# Designing a nanobody against a cysteine-rich CPXCG protein

Target, a bacterial cysteine-rich CPXCG protein: MSDETFDDQDEWRPEDDEAPIVASPGELTPLPYSCAACGEINETQLDLSGGYTQEYVEDCTVCCRPNILTIAVDEESLEVSISNELEYDC

Starting nanobody, numbered sequentially along its chain: QVQLVESGGGLVQAEGSLRLSCLVSGDAYRVNDVGWYRQAPGKQREFVARINNPGRENYADSVRGRFTISKDNSKKTLYLQMGSLQPEDTAVYYCRLLSLREYWGQGTQVTVSS

In silico complex, binder last:
Amino acid sequence: MSDETFDDQDEWRPEDDEAPIVASPGELTPLPYSCAACGEINETQLDLSGGYTQEYVEDCTVCCRPNILTIAVDEESLEVSISNELEYDC
Amino acid sequence: QVQLVESGGGLVQAEGSLRLSCLVSGDAYRVNDVGWYRQAPGKQREFVARINNPGRENYADSVRGRFTISKDNSKKTLYLQMGSLQPEDTAVYYCRLLSLREYWGQGTQVTVSS
Repeated sequence: MSDETFDDQDEWRPEDDEAPIVASPGELTPLPYSCAACGEINETQLDLSGGYTQEYVEDCTVCCRPNILTIAVDEESLEVSISNELEYDC
Repeated sequence: QVQLVESGGGLVQAEGSLRLSCLVSGDAYRVNDVGWYRQAPGKQREFVARINNPGRENYADSVRGRFTISKDNSKKTLYLQMGSLQPEDTAVYYCRLLSLREYWGQGTQVTVSS
């Protein structure tokens, strides 16, 4: 699937499609997000023991601005989604 | 594969306006956000604006009130409307998509003359 059009010999070829992030019971699942204030990549560790819908705050590791993380986990597939926004916008 | 292609850059006089476009091709699973970054000569790339999946917009302080980010999901296109441009806005502008990983475009040059 991934090789249809751009199978050139560039060593930095991106993947065509991504697999979903799937949570594992009993393990933490790393989830990337970008800080809504400074744009730097951060990572949170999802713990399923907190439920299939979670909302919590993390400070950006670079600019320290607080980001509200909203995480949803599909109860059957355990596929994970995350979004974030600033706790304080002004 | 996921690819991002910017367009709309160019030379403009101070106080002018430009609209940048970023066409996204391919399918990324779970897109967290899409956004714009810029890099002036001799400086590190800096955040400009982002829009997350629910539609929340965030802007760097230096562009707040002058730039507007938007997206058109049917065209898979991200936009940056830039107004009240100043010479300090001169940079290569990059779009970025964040999913499981980052995807970057090649950049489009914006030059603001005084």

All structures and effects on binding are a prediction model's estimates, presumably reasonable but never measured.

## Design 1

Q: The starting nanobody is the first template, and its CDR2 residue Asn58 rests against target Ala36. Does the Asn58 to His variant still hold onto the target as well?

A: No, it is predicted to hold on far less well. No reliable binding arrangement emerges, perhaps because a ring fits poorly where the smaller amide sits.

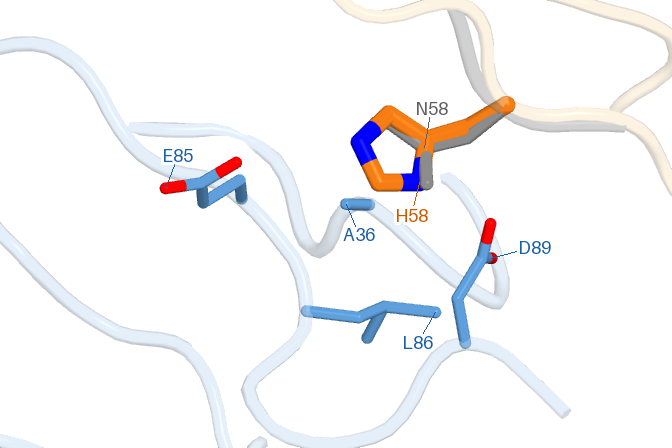
Asn58 to His, laid onto the template's pose, with the old side chain gray, the new one orange, and target Ala36, Glu85, Leu86 and Asp89 blue. Here and below, any dashes link polar atoms that lie close in one sampled model; a bond that most other predictions lack is treated as absent in the text.

## Design 2

Q: In CDR1, Asp33 hydrogen-bonds to target Ser34. Does the Asp33 to Leu variant lose or gain affinity?

A: It loses a great deal of predicted affinity, and its placement on the target becomes uncertain. Leucine's side chain cannot accept a hydrogen bond from serine, which may be part of the cause.

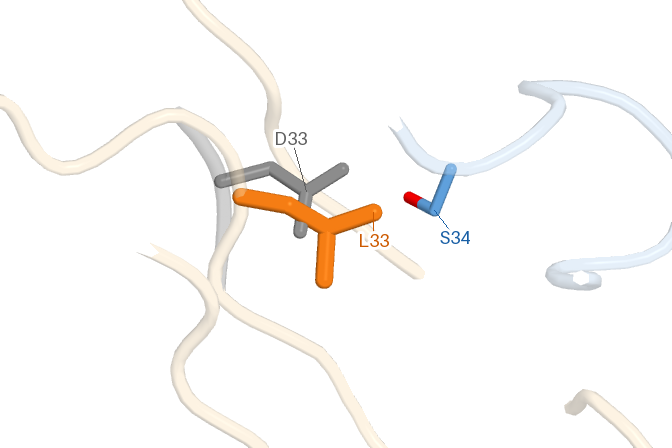
Asp33 to Leu, laid onto the template's pose beside target Ser34.

## Design 3

Q: In CDR3, Leu100 touches target Glu18, Ala19 and Ile21, and its backbone hydrogen-bonds to Glu18. Would Leu100 to Ile make the binder better?

A: Probably, yes: predicted binding improves, and this becomes the template. Isoleucine touches the same residues, but the backbone bond disappears, as does binder Arg101's salt bridge to target Glu18. These contacts do not explain the gain.

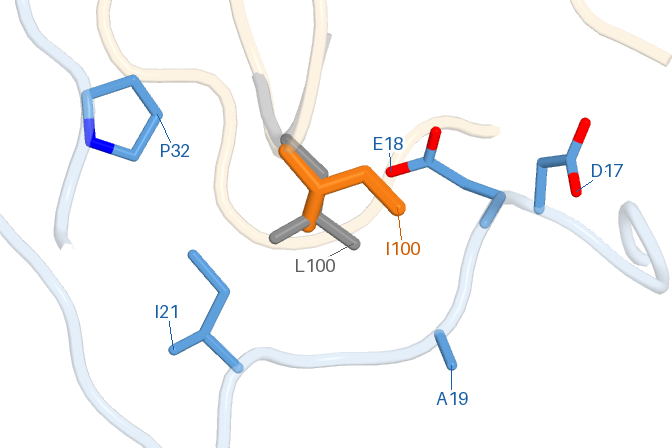
Leu100 to Ile near target Glu18, Ala19 and Ile21.

## Design 4

Q: In CDR1, Ala28 grazes target Glu18, and Arg30 forms a salt bridge with target Glu79. Could Ala28 to Ile together with Arg30 to Asn boost binding?

A: No, predicted binding stays about level, and neither mutation is kept. Ile28 finds no lasting contact, while Asn30 hydrogen-bonds to the backbone of target Val80, possibly offsetting the lost salt bridge.

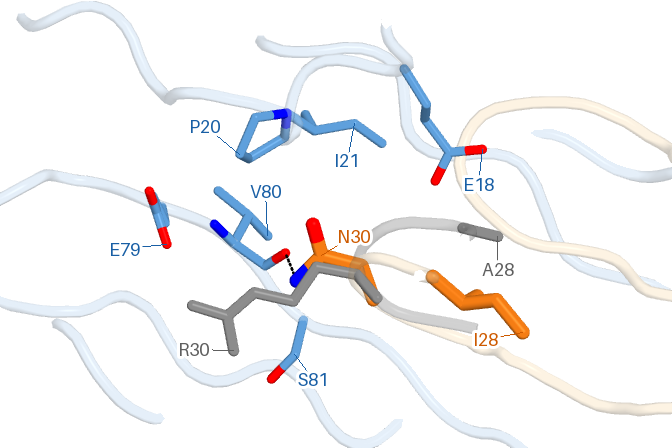
Arg30 to Asn and Ala28 to Ile near target Glu18, Glu79 and Val80.

## Design 5

Q: In CDR2, Arg50 lies against target Ala36 and Asn84, hydrogen-bonding to the latter's backbone and side chain. Does the Arg50 to Trp variant hold on as well as the template?

A: No, its computed hold is far weaker. Tryptophan touches target Ser34, Cys35, Ala36 and Asn84 and hydrogen-bonds to the Cys35 backbone, but the bonds to Asn84 vanish. Binder Tyr29 also loses its backbone bond to target Glu18, and binder Leu98 leaves target Ser34. The rigid ring seems a poor substitute for arginine's flexible reach and hydrogen-bond donors.

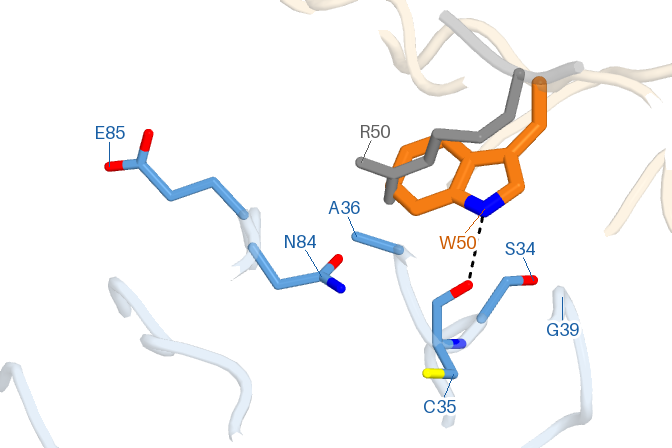
Arg50 to Trp near target Ser34, Cys35, Ala36 and Asn84.

## Design 6

Q: Binder Asp33 still hydrogen-bonds to target Ser34. Is affinity lost or gained with Asp33 to Thr?

A: Predicted affinity falls sharply, and no convincing complex forms. Even a hydroxyl fares poorly here, as leucine does, suggesting that aspartate's charge or geometry matters.

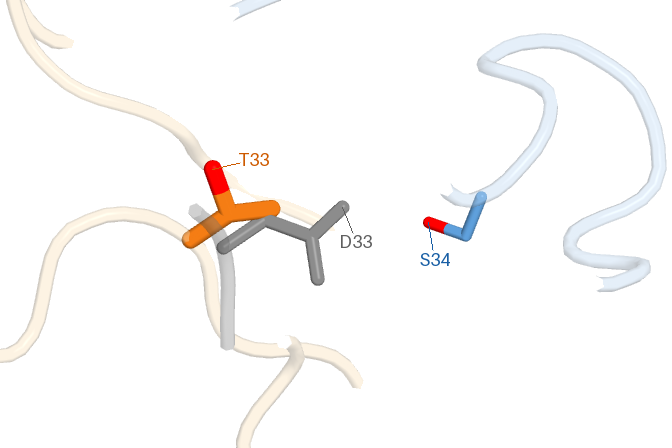
Asp33 to Thr, overlaid on the template's pose beside target Ser34.

## Design 7

Q: In CDR1, Asn32 only brushes target Pro32, Tyr33 and Ile82. Would Asn32 to Val improve the binder?

A: Probably, yes: it is predicted to bind better and becomes the template. Valine settles against target Tyr33, and binder Arg30 gains contact with target Ser81. A compact hydrocarbon likely suits this largely nonpolar patch better than an amide that prefers water.

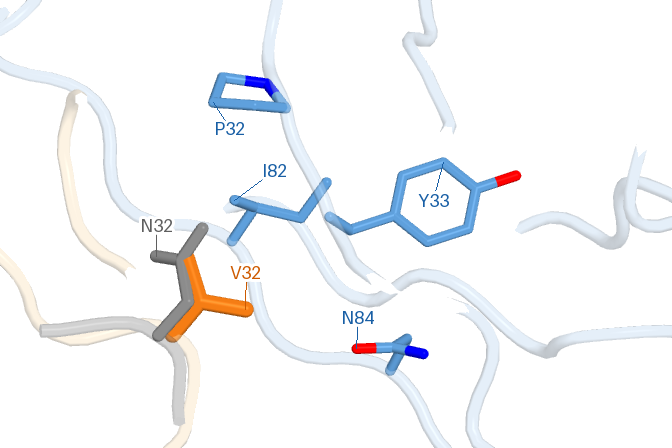
Asn32 to Val near target Pro32, Tyr33 and Ile82.

## Design 8

Q: In CDR2, Asn52 hydrogen-bonds to the backbone of target Asn84. Could Asn52 to Ala strengthen binding?

A: No, it is expected to reduce binding. Alanine makes no stable contact, and binder Pro54 and Leu98 lose touch with target Ser83 and Ser34, respectively. Binder Val32 now reaches target Ile82 and binder Arg50 bonds to the target Ser34 backbone, but these gains apparently cannot replace the amide's hold on the target strand.

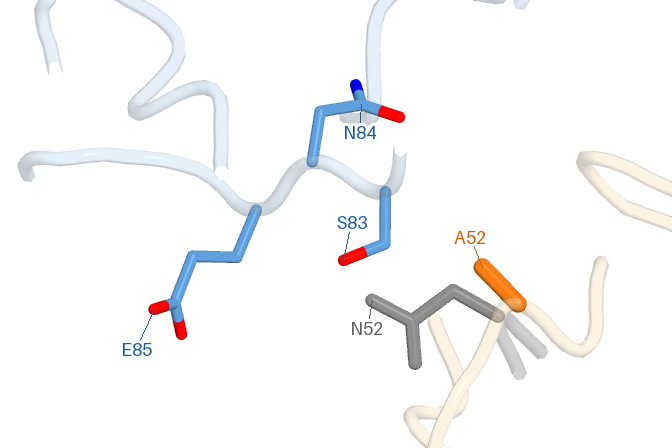
Asn52 to Ala near target Ser83, Asn84 and Glu85.

## Design 9

Q: In CDR3, Tyr103 both leans on target Glu18 and hydrogen-bonds to it. Does the Tyr103 to Asn variant hold on as well as before?

A: No, its modelled hold is much weaker, with no well-defined position on the target. Asparagine can form hydrogen bonds, but probably lacks the reach and broad surface that tyrosine offers the glutamate.

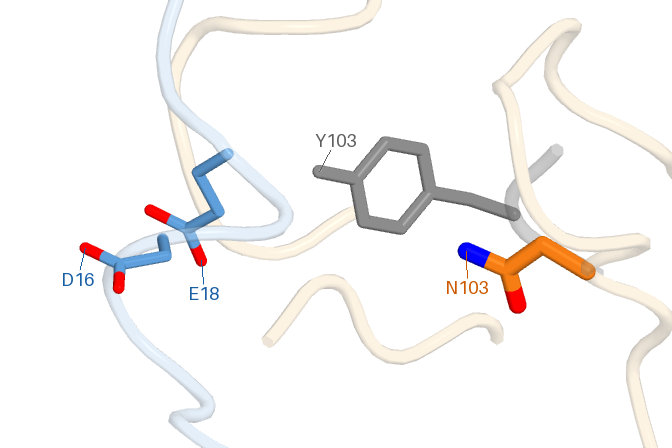
Tyr103 to Asn, laid onto the template's pose near target Asp16 and Glu18.

## Design 10

Q: Binder Val32 touches target Tyr33, while binder Arg101 has no consistent target partner. Does combining Val32 to Tyr with Arg101 to Tyr lose or gain affinity?

A: It loses predicted affinity. Tyr32 contacts target Ile21, Pro32 and Ile82 instead of Tyr33, and Tyr101 meets target Glu18. Binder Asp33 loses its bond to target Ser34, perhaps disturbed by the neighbouring ring, though neither mutation can be blamed alone.

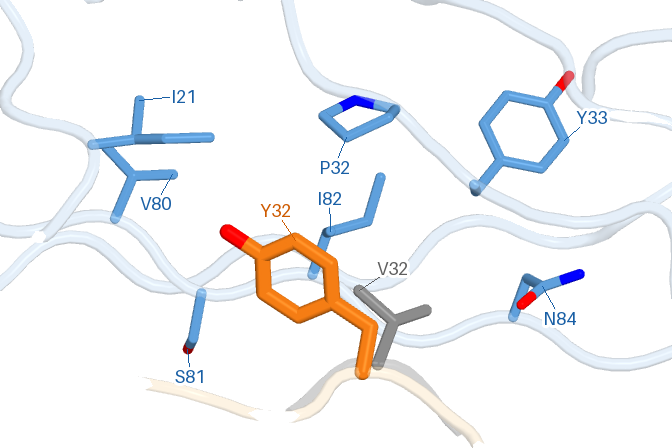
Val32 to Tyr near target Ile21, Pro32, Tyr33 and Ile82.

## Design 11

Q: In CDR2, Pro54 sits against target Ser83. Would Pro54 to Ile make the binder better?

A: Probably not; predicted binding looks unchanged, so the template stays. Isoleucine only skims Ser83, while binder Asn53 gains a hydrogen bond to the backbone of target Ile82. The loss and gain may cancel.

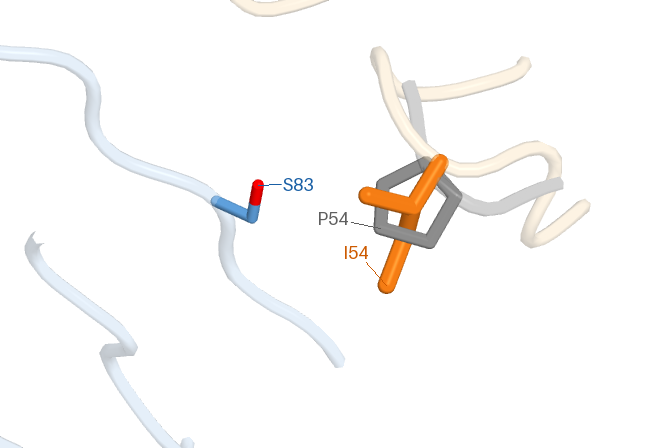
Pro54 to Ile beside target Ser83.

## Design 12

Q: Binder Ile100 now contacts target Glu18 and Ile21. Could Ile100 to Tyr boost binding?

A: No, computed binding stays about level, and isoleucine remains. Tyrosine keeps those contacts and adds a hydrogen bond to the backbone of target Asp17. That bond may bring little because it replaces bonds to water.

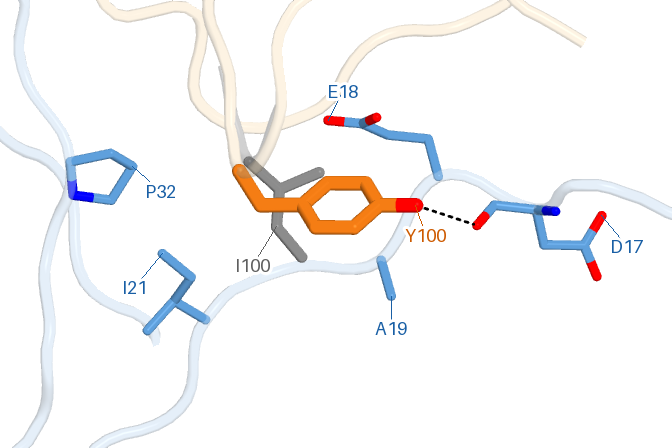
Ile100 to Tyr near target Asp17, Glu18 and Ile21.

## Design 13

Q: Binder Arg30 forms a salt bridge with target Glu79 and touches Ser81, while binder Pro54 meets target Ser83. With Arg30 to Asn and Pro54 to Arg, does the nanobody hold on as well?

A: Yes, it is predicted to hold on even better, and both mutations enter the template. Asn30 hydrogen-bonds to the target Val80 backbone, and Arg54 lies against target Ser83. Binder Asn52 gains a hydrogen bond to Ser83, and binder Asn53 to the target Ile82 backbone. Target Glu18 gains contact with binder Val2 but loses binder Ile100.

Removing proline may free CDR2 to meet the strand, since the Asn53 bond also appears in Design 11. Neither mutation is tested alone, so the credit belongs to the pair.

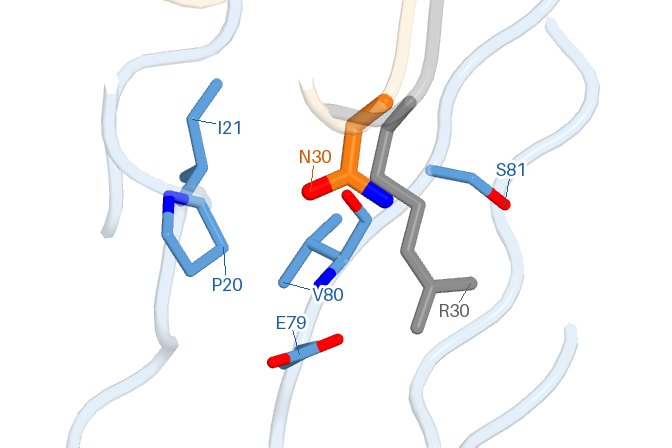
Arg30 to Asn near target Glu79, Val80 and Ser81.

## Design 14

Q: Binder Ala28 rests on target Glu18, and binder Val32 on target Tyr33. Does Ala28 to Arg plus Val32 to Phe lose or gain affinity?

A: Modelled affinity drops. Arg28 hardly reaches Glu18 despite their opposite charges, and Phe32 trades Tyr33 for target Ile21, Pro32, Ser81 and Ile82. Target Ser83 loses its bond to binder Asn52 and its packing with binder Asn53. As in Design 10, a ring at position 32 may be too bulky, though a second mutation again clouds the inference.

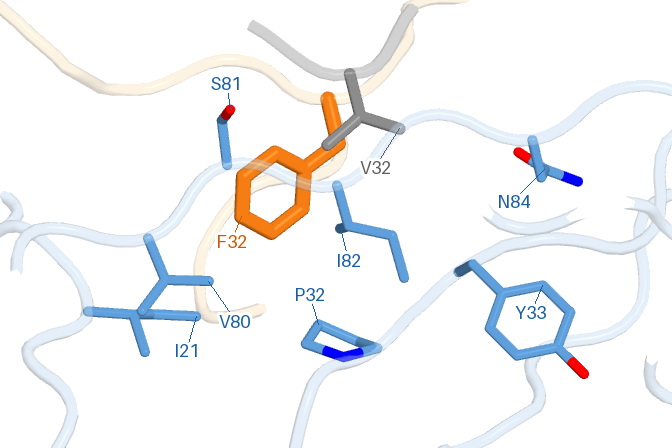
Val32 to Phe near target Ile21, Pro32, Tyr33, Ser81 and Ile82.

## Design 15

Q: In CDR3, Glu102 lies against target Ile41. Would Glu102 to Tyr make a better binder?

A: Probably not; predicted binding looks far worse. Tyrosine touches target Pro32 as well as Ile41, but the nanobody shifts. Binder Asp33 picks up target Ser83, while binder Tyr29 loses its hold on target Glu18 and Ala19. Accommodating the ring seems to cost contacts elsewhere.

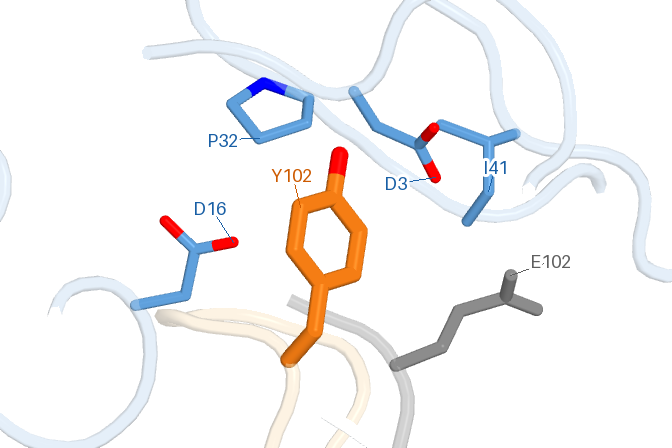
Glu102 to Tyr with target Asp3, Asp16, Pro32 and Ile41.

## Design 16

Q: Binder Asn58 still touches target Ala36. Could Asn58 to Trp boost binding?

A: No, it is expected to reduce binding greatly, and the nanobody cannot be placed reliably. Together with the histidine result, this suggests that the site has little room for rings.

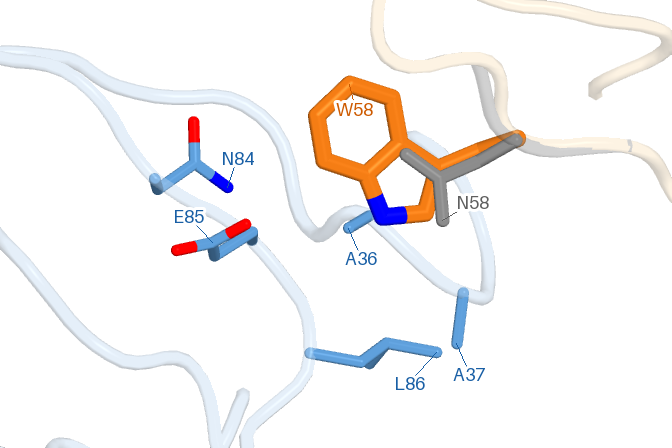
Asn58 to Trp, laid onto the template's pose near target Ala36, Ala37, Glu85 and Leu86.

## The final design and what the target wants

The best is Design 13, which carries Arg30 to Asn, Asn32 to Val, Pro54 to Arg and Leu100 to Ile. Its interface is modelled with confidence, and it is predicted to bind far better than the start.

Final sequence: QVQLVESGGGLVQAEGSLRLSCLVSGDAYNVVDVGWYRQAPGKQREFVARINNRGRENYADSVRGRFTISKDNSKKTLYLQMGSLQPEDTAVYYCRLLSIREYWGQGTQVTVSS

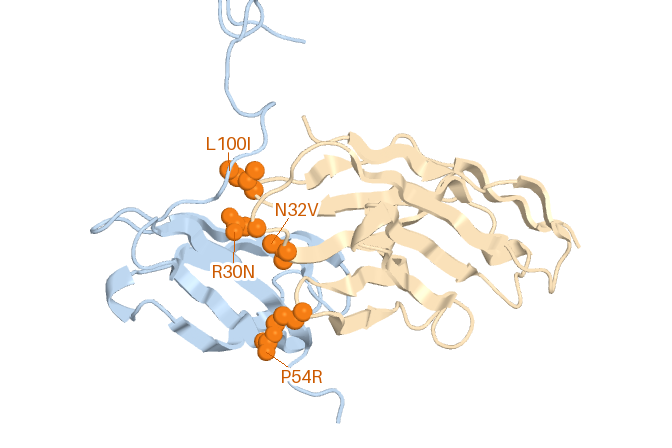
The whole final complex, with the target pale blue, the binder pale orange and the side chains that differ from the start as orange spheres.

The predictions favor polar side chains along the target's strands. Binder Asp33 bonds to target Ser34, while binder Asn30, Arg50, Asn52 and Asn53 bond along target Val80 to Asn84, often to its backbone. Asn30 is favored in combination with Arg54. Binder Tyr37, Phe47, Arg56, Arg96 and Leu98 also carry the interface, though their importance is untested.

At the target's acidic loop, the predictions favor keeping binder Tyr103 and Tyr29 against target Glu18. Compact, branched hydrocarbons suit the nonpolar patches: binder Val32 on target Tyr33, and binder Ile100 on target Ile21, where tyrosine does about as well.

The predictions argue against replacing binder Asp33, shortening Asn52 or Tyr103, or placing aromatic rings at binder positions 50, 58, 102 and probably 32. On this target, extra contact from a large ring does not appear to repay the loss of established hydrogen bonds.